A tryptophan one residue from the C terminus was the landmark of this site on a DUF5615 domain-containing protein from Halobacteria. The binder was an antibody Fv, with each chain numbered sequentially. All structures and binding effects described here were inferred by computation, not observed.

Target: MRCCCDENIKRSISVLLGQEGHDIVRVQDELGLSTPDTEIIAYCNETNRVLLTNDDDFFRFDTHPGVCFLEAQRTPPRDVATVLRRLERHVDDLSDAVWHIPNGWI

Starting Fv: VH: EVQLVQSGAEVKKPGSSVKVSCKASGGNFLIDLYSWVRQAPGQGLEWMGGIQRLLGNLNYAQKFQGRVTITADESTSTAYMELSSLRSEDTAVYYCARATPKRGPRITSWGQGTLVTVSS VL: NFMLTQPHSVSESPGKTVTISCTRSSGSIENYGVYWYQQRPGSAPTTVIYRNKNRPSGVPDRFSGSIDSSSNSASLTISGLKTEDEADYYCQSYDTSDSSIVFGGGTKLTVL

Computed backbone of the complex, before any changes:
């Protein structure tokens, strides 16, 4: 899965996902620190990357390749990896949806 | 396209429990979100809780926490809502509603409703 | 948690335009999207607007939705009002703090 991690996502998450074969980038590396949400979404749309974030301000955007929302900053990396693997297996198109990790609604 | 067929009306005594079923045909039962919404006579819509089977997401409205149990059986594409310790104010029509997470999450299908009457 | 406040009732003549408001008590209304449902007597609700302004297939274009961030409110507008539009209308949004769905109290639309 092609993903972009928001600047607040733990490096241990991005490292584990990369080890599992996902194509992972981080906002701070691609765009810089404190990048506005609108620029992050534009980057994700341009590069066809699912956004991984713990910031519910992203819910306001209607069009994107998909948002994976972490309920807490301390979400275990294994839980994130498990959800991404299940989404890859069962969902053809993640776009324009918010996918809660591990336990959330809408 | 997705049809939701609910179990029939029930008459219950105070203190008992009711379990309403909602069978889905069509859609993707694993990724779709199933909500339970009730409506007392002459009153508005009230969300009770919901489930998404694939990710294990399960949430209850605070008012019903401890009395409501929502489950889903993937093998039969059936969602269930069980409400315990019934009171007369639980008399309502109970709806199941199916939402998709895609293209802006929205409820796309409603069941026909199940009348639960709680009387002594 | 938050509340969505709607007027109890509105009325208007056939052919005219009516607007039903939905005000969110806390948190930004624009972040989570606003949904509108129509319910005729004895029937299950149906979705007429999702995520602020989008119409499901089969909903007439005389139904429209909008957001006003300055008043933290949403509106359902029905133009070219028909007698068949007489129904109860509910707004809905969600609350990420407890992962719940919140409905407004409902508005009875009378077409005189």
């Amino acid at each position: 899965m092609r993903c972009c991690c928001d600047e607040n996502i733990k490096r241990s998450i991005s490292v584990l996902l990369g080890q599992e074969g996902h194509d992972i980038v981080r906002v701070q590396d691609e765009l810089g620190l404190s990048t506005p949400d609108t620029e992050i979404i534009a980057y994700c749309n341009e590069t066809n990357r699912v956004l991984l974030t713990n910031d519910d301000d992203f819910f306001r955007f209607d069009t994107h390749p998909g948002v994976c929302f972490l309920e807490a900053q301390r979400t275990p990396p294994r839980d994130v990896a498990t959800v991404l693997r299940r989404l890859e297996r069962h969902v053809d198109d993640l776009s324009d949806a918010v996918w809660h990790i591990p336990n959330g609604w809408i | 396209e997705v049809q939701l067929v609910q179990s029939g009306a029930e008459v219950k005594k105070p203190g008992s429990s009711v379990k309403v079923s909602c069978k889905a045909s069509g859609g993707n039962f694993l990724i779709d979100l199933y909500s339970w919404v009730r409506q007392a006579p002459g009153q508005g819509l009230e969300w009770m809780g919901g489930i998404q089977r694939l990710l294990g997401n399960l949430n209850y409205a605070q008012k019903f926490q401890g009395r409501v149990t929502i489950t889903a059986d993937e093998s039969t594409s059936t969602a269930y809502m069980e409400l315990s310790s019934l009171r007369s104010e639980d008399t309502a029509v109970y709806y199941c509603a199916r939402a998709t997470p895609k293209r802006g999450p929205r409820i796309t299908s409603w069941g026909q409703g199940t009348l639960v009457t709680v009387s002594s | 948690n938050f509340m969505l406040t709607q007027p109890h009732s509105v009325s208007e003549s056939p052919g005219k335009t009516v607007t039903i408001s939905c005000t969110r008590s806390s948190g930004s209304i624009e972040n989570y999207g606003v949904y509108w449902y129509q319910q005729r007597p004895g029937s299950a609700p149906t979705t007429v607007i999702y995520r602020n302004k989008n119409r499901p297939s089969g909903v007439p274009d005389r139904f429209s939705g909008s957001i006003d961030s300055s008043s933290n409110s949403a509106s359902l507008t029905i133009s070219g009002l028909k007698t068949e539009d007489e129904a109860d209308y509910y707004c809905q949004s969600y609350d990420t703090s407890d992962s719940s769905i919140v409905f407004g109290g409902g508005t009875k639309l009378t077409v005189l």

For the first variant, heavy-chain L30->Y and G104->R, predicted affinity improved. In CDR-H1, leucine had only grazed target H90, whereas tyrosine packed against it. In CDR-H3, arginine kept glycine's backbone hydrogen bond with target D96, adding a salt bridge to that residue and a hydrogen bond to T63. Either the ring packing or the charge pairing could have helped, and this became the current lead.

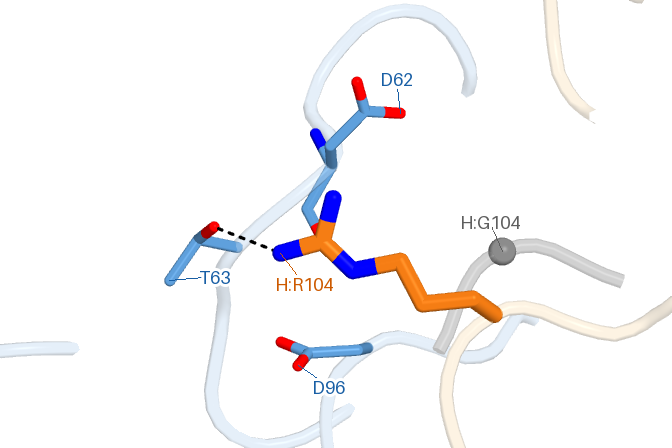
Heavy-chain G104->R, with the old residue in gray, the new one in orange, and target D62, T63 and D96 in blue. Each close-up shows one of several predicted models, with close polar atoms joined by dashes; only those that persist from model to model count as bonds in the text.

The modelled effect of heavy-chain P101->L and P105->N with light-chain N31->R and R51->I was strongly detrimental. The pose shifted, and although leucine reached target H100 and N103, asparagine lost proline's packing on A97. The light chain gave up a hydrogen bond to target D57 and a salt bridge to D62, and those losses may have outweighed the new packing.

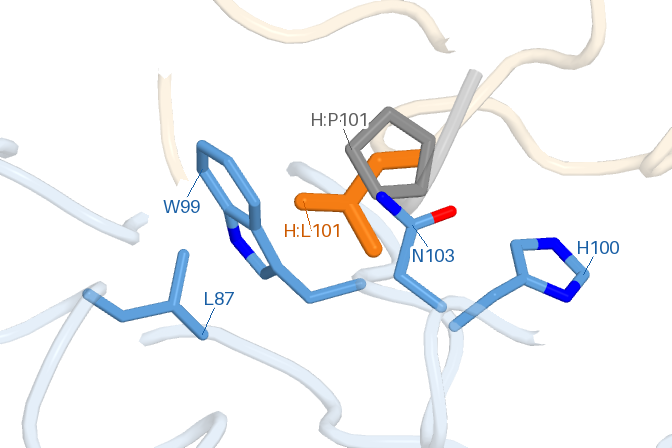
Heavy-chain P101->L beside target L87, W99, H100 and N103, with the old binder laid onto the new pose.

Heavy-chain N59->Y with light-chain E30->Y was predicted to be sharply affinity-reducing. The asparagine had brushed target G104, and the glutamate had rested against target R60. The variant could not be placed reliably, so its contacts offered no explanation.

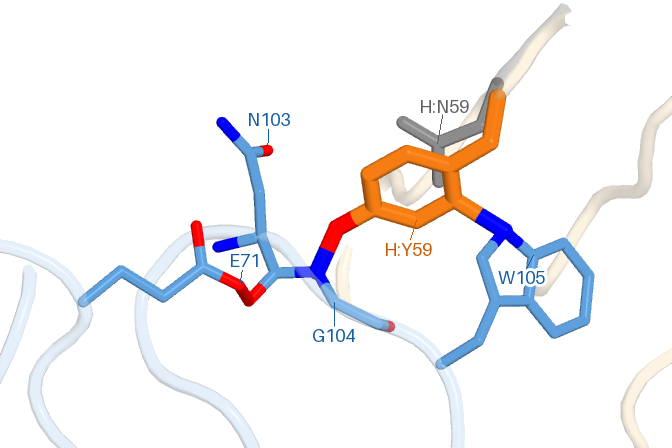
Heavy-chain N59->Y near target E71, N103, G104 and W105.

In the model, light-chain T96->S and S99->Y left the Fv better at binding. Within CDR-L3, position 96 surrendered its packing on target F59, while position 99 went from glancing contacts to packing on target F59, F69, E71 and H100. A tyrosine plausibly suited that ring-rich patch, though it was not tested alone. Both mutations entered the current lead.

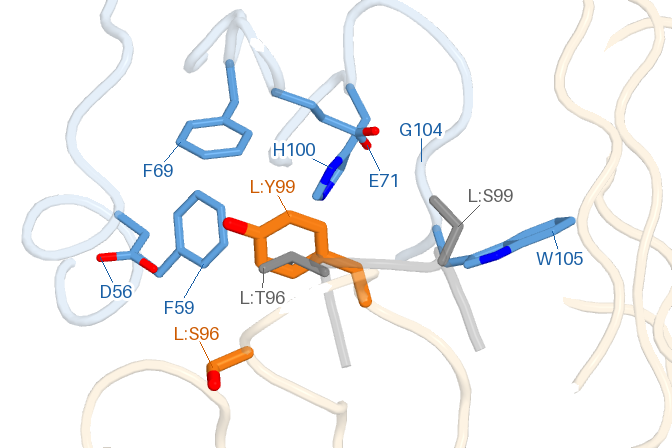
Light-chain S99->Y and T96->S with target D56, F59, F69, E71 and H100.

With heavy-chain R106->E and light-chain P56->A, the Fv was expected to bind far more weakly than the current lead. The arginine had only skimmed target I106, and neither new residue made a lasting contact. Elsewhere, heavy-chain K102 switched its salt bridge from target D92 to D93, but the contacts did not account for so large a drop.

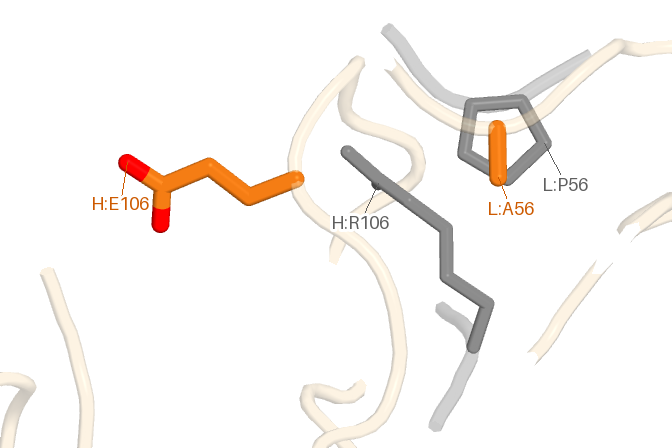
Heavy-chain R106->E and light-chain P56->A, with no target residue close enough to draw.

For heavy-chain L33->P, T100->G and P105->E, computed affinity declined steeply. In a shifted pose, position 33 packed on target G104 and W105 instead of W105 and I106. Glycine lost threonine's faint touch on target I106, and glutamate did not replace proline's packing on A97 and I106. A looser hold on the hydrophobic C terminus may have been the cost.

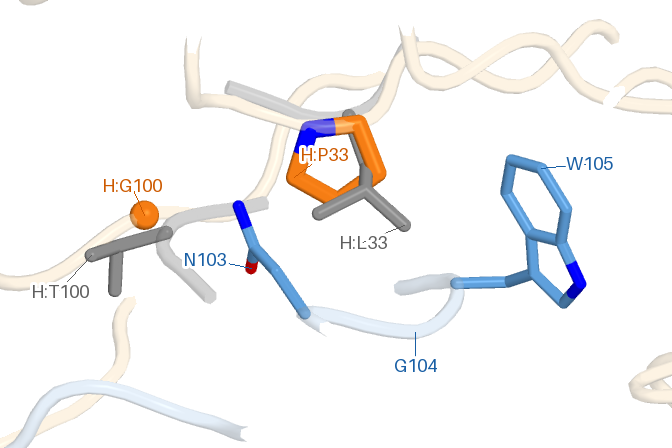
Heavy-chain L33->P and T100->G near target N103, G104 and W105.

The predicted effect of heavy-chain L33->P with light-chain Y99->S was also very unfavorable. Proline retained target I106 but lost W105, while serine gave up the tyrosine's packing on target F59, F69, E71 and H100. Uncovering two aromatic surfaces at once probably hurt.

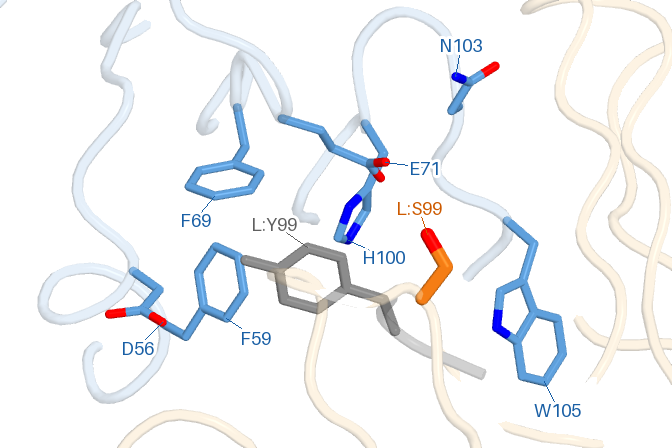
Light-chain Y99->S with target F59, F69, E71, H100 and N103.

Heavy-chain P105->E and T108->I with light-chain P56->A and I101->M came out as affinity-enhancing in the model. Local contacts did not explain this: glutamate traded proline's packing on target A97 and I106 for a spot near the like-charged D96, and the other three positions had no stable contacts before or after. The pose moved, however. Heavy-chain Y30 gained a hydrogen bond to target R86, and heavy-chain I31 a backbone hydrogen bond to target W105, so the benefit may have been indirect. All four mutations were carried forward.

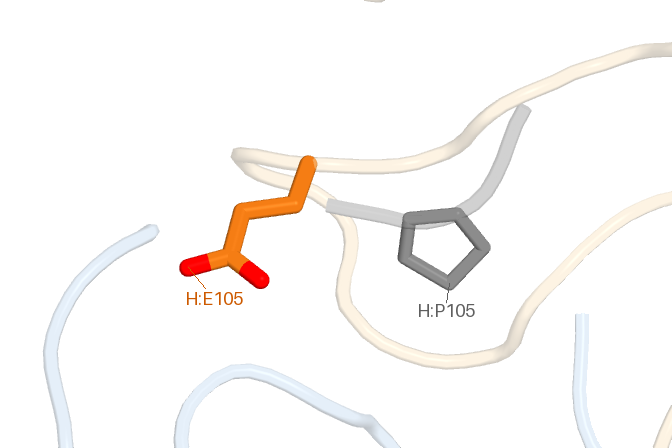
Heavy-chain P105->E, with the old binder laid onto the new pose and no target residue near enough to show.

The variant with heavy-chain Y30->L, K102->R and R103->S plus light-chain Y99->G was predicted to bind much more weakly than the current lead. Leucine lost the hydrogen bond to target R86 and most contact with H90. Arginine replaced lysine's salt bridge to target D93 with bonds to the target backbone, while serine reached target D62 but released F59 and V98. Glycine dropped the tyrosine's hydrogen bond to target E71 and its packing on H100 and the C-terminal residues. No single loss could be blamed.

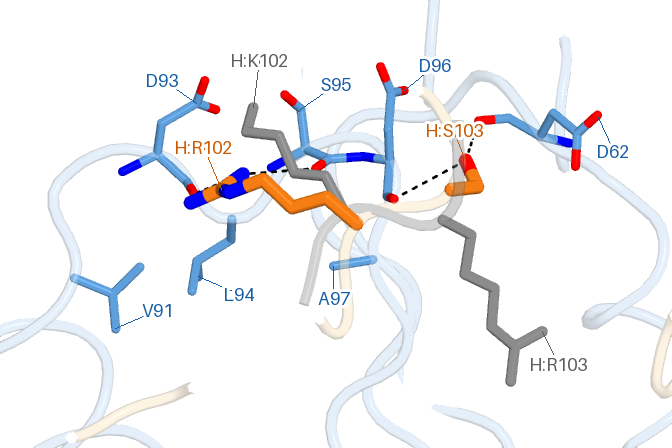
Heavy-chain K102->R and R103->S among target D62, D93, S95 and D96.

For heavy-chain R106->E with light-chain Y99->S, modelled affinity declined. In the current lead, this arginine packed on target W105 and hydrogen-bonded to the I106 backbone, and glutamate did neither. Serine still engaged target W105 but no longer reached E71 or H100, suggesting that too little was gained in exchange.

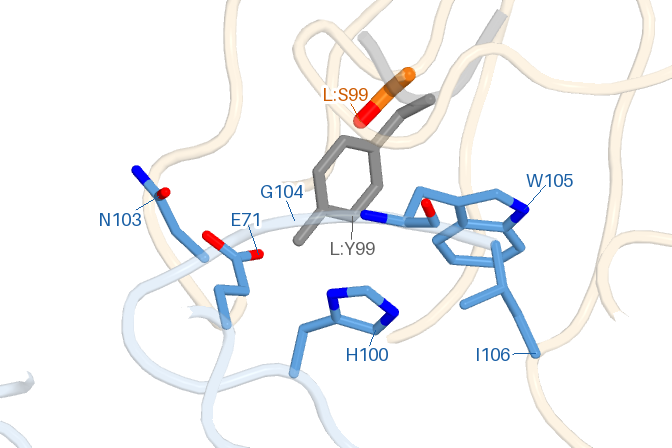
Light-chain Y99->S beside target E71, H100, W105 and I106.

The computed effect of heavy-chain L33->P and A99->S with light-chain S100->G was detrimental. The pose changed, and both heavy-chain positions left target W105, which leucine had packed against and alanine had grazed. Light-chain position 100 stayed out of contact. Reduced coverage of the tryptophan was one possible cause.

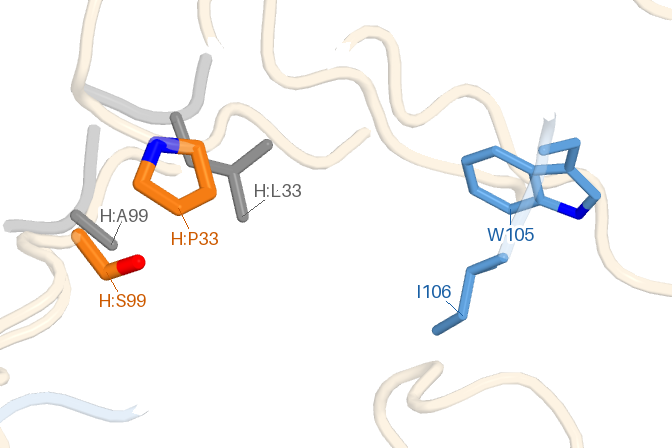
Heavy-chain L33->P and A99->S near target W105 and I106.

Heavy-chain I31->T, T100->D and K102->R with light-chain Y99->G were predicted to be severely affinity-reducing. Isoleucine had contacted target V91 and W105, threonine had brushed W105, lysine had paired with D93, and tyrosine had bonded to E71. No trustworthy pose emerged to show what replaced those interactions.

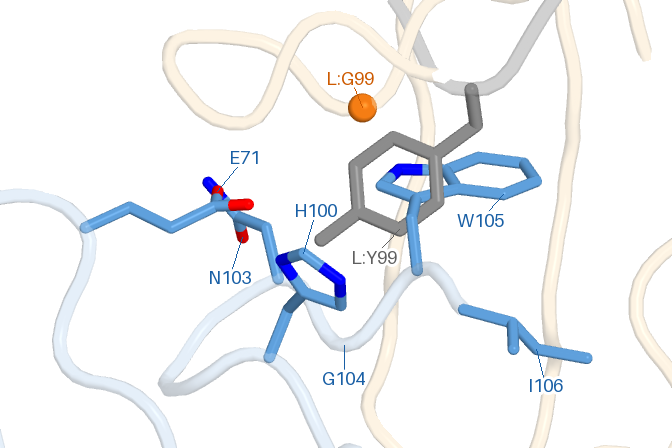
Light-chain Y99->G with target E71, H100, G104 and W105.

In the model, heavy-chain P101->I and K102->R with light-chain Y99->G left the Fv far worse at binding. Proline had sat against target W99 and W105, but the new arrangement was too uncertain to interpret. Every variant combining these lysine and tyrosine replacements fared badly, which cast suspicion on the pair without separating them.

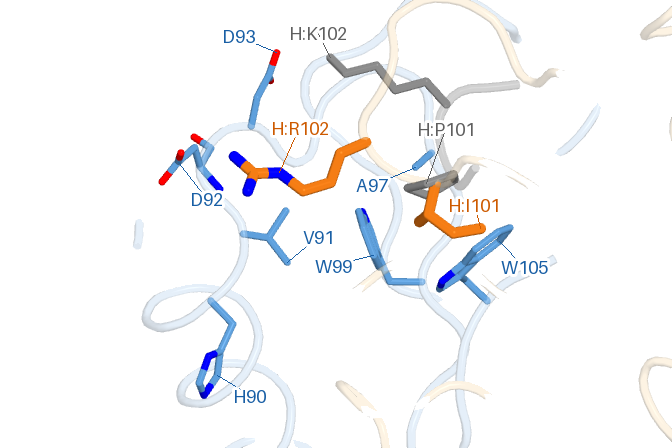
Heavy-chain K102->R and P101->I laid onto the earlier pose, near target D93, W99 and W105.

With heavy-chain Y30->L and A99->L plus light-chain S96->T and Y99->S, expected binding was far weaker than the current lead's. Heavy-chain L99 gained packing on target W105, and light-chain position 96 remained marginal. Removing the tyrosines cost hydrogen bonds to target R86 and E71 and packing on H90 and H100, which likely mattered more.

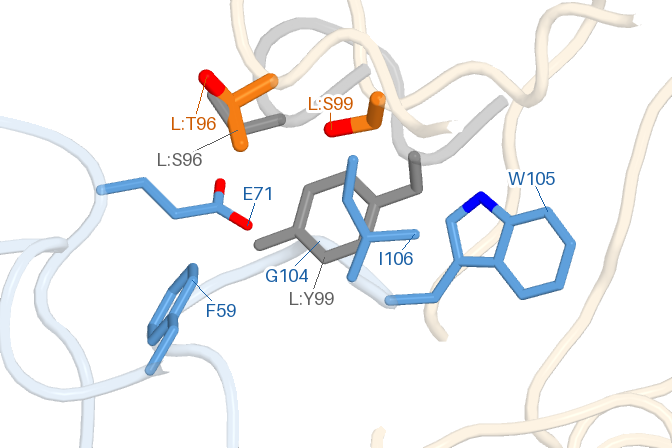
Light-chain Y99->S and S96->T with target F59, E71, W105 and I106.

For heavy-chain L33->P and R106->E with light-chain Y99->S, predicted affinity improved. Both heavy-chain positions let go of target W105, and serine kept only the tyrosine's hydrogen bond to E71. The Fv settled into a different pose, with heavy-chain L55 packed on target L87, W99 and H100. The same parent had been predicted to weaken with just the glutamate and serine, so proline made the difference in this background, perhaps by reshaping CDR-H1 to favor that pose. All three were kept.

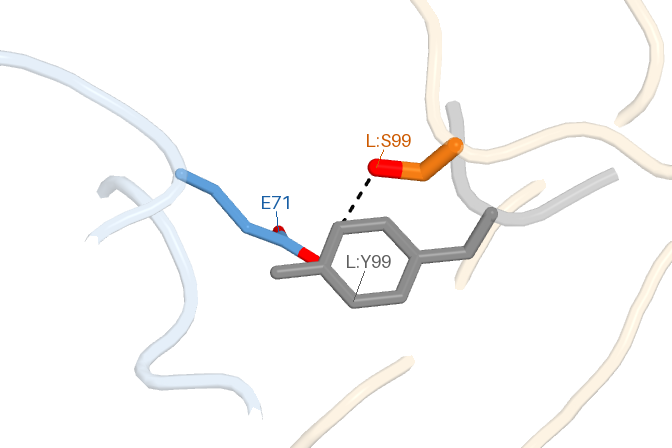
Light-chain Y99->S beside target E71, with the old binder laid onto the new pose.

That variant was the overall best, with a confidently modelled interface and much better predicted binding than the start. It carried heavy-chain L30->Y, L33->P, G104->R, P105->E, R106->E and T108->I, plus light-chain P56->A, T96->S and I101->M. Light-chain position 99 had returned to serine.

Final Fv: VH: EVQLVQSGAEVKKPGSSVKVSCKASGGNFYIDPYSWVRQAPGQGLEWMGGIQRLLGNLNYAQKFQGRVTITADESTSTAYMELSSLRSEDTAVYYCARATPKRREEIISWGQGTLVTVSS VL: NFMLTQPHSVSESPGKTVTISCTRSSGSIENYGVYWYQQRPGSAPTTVIYRNKNRASGVPDRFSGSIDSSSNSASLTISGLKTEDEADYYCQSYDSSDSSMVFGGGTKLTVL

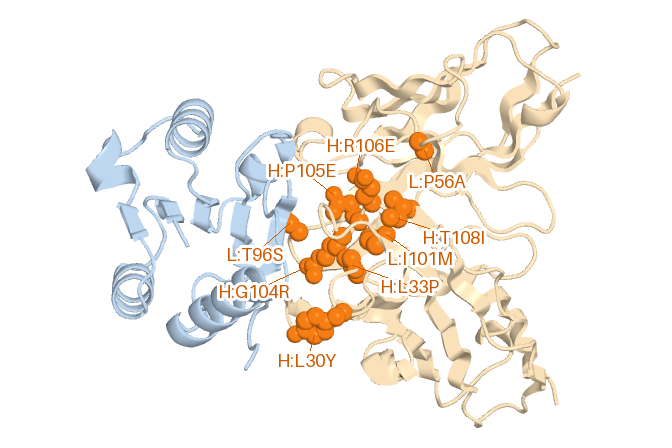
The final complex, with the target pale blue, the binder pale orange and side chains that differ from the start as orange spheres.

Taken together, the predictions favored aromatic and aliphatic heavy-chain side chains against the target's helix and neighboring strand: Y30, I31 and L54 around target H90, and L55 and P101 on target W99. They also favored basic residues facing acidic ones, with heavy-chain R104 ending at target E71 and light-chain R51 at target D62, while heavy-chain K102 and R103 bonded to the target backbone. Light-chain Y32 and Y94 covered target F59, and small polar light-chain N31, S96 and S99 hydrogen-bonded to target D57, D56 and E71, respectively.

The predictions disfavored combinations that removed heavy-chain Y30, P101 or K102, replaced light-chain N31 and R51, or put glycine at light-chain position 99. Packing on target W105 turned out to be dispensable, but heavy-chain P33, heavy-chain E106 and the return to light-chain S99 were favored only all together, so I would avoid borrowing them piecemeal.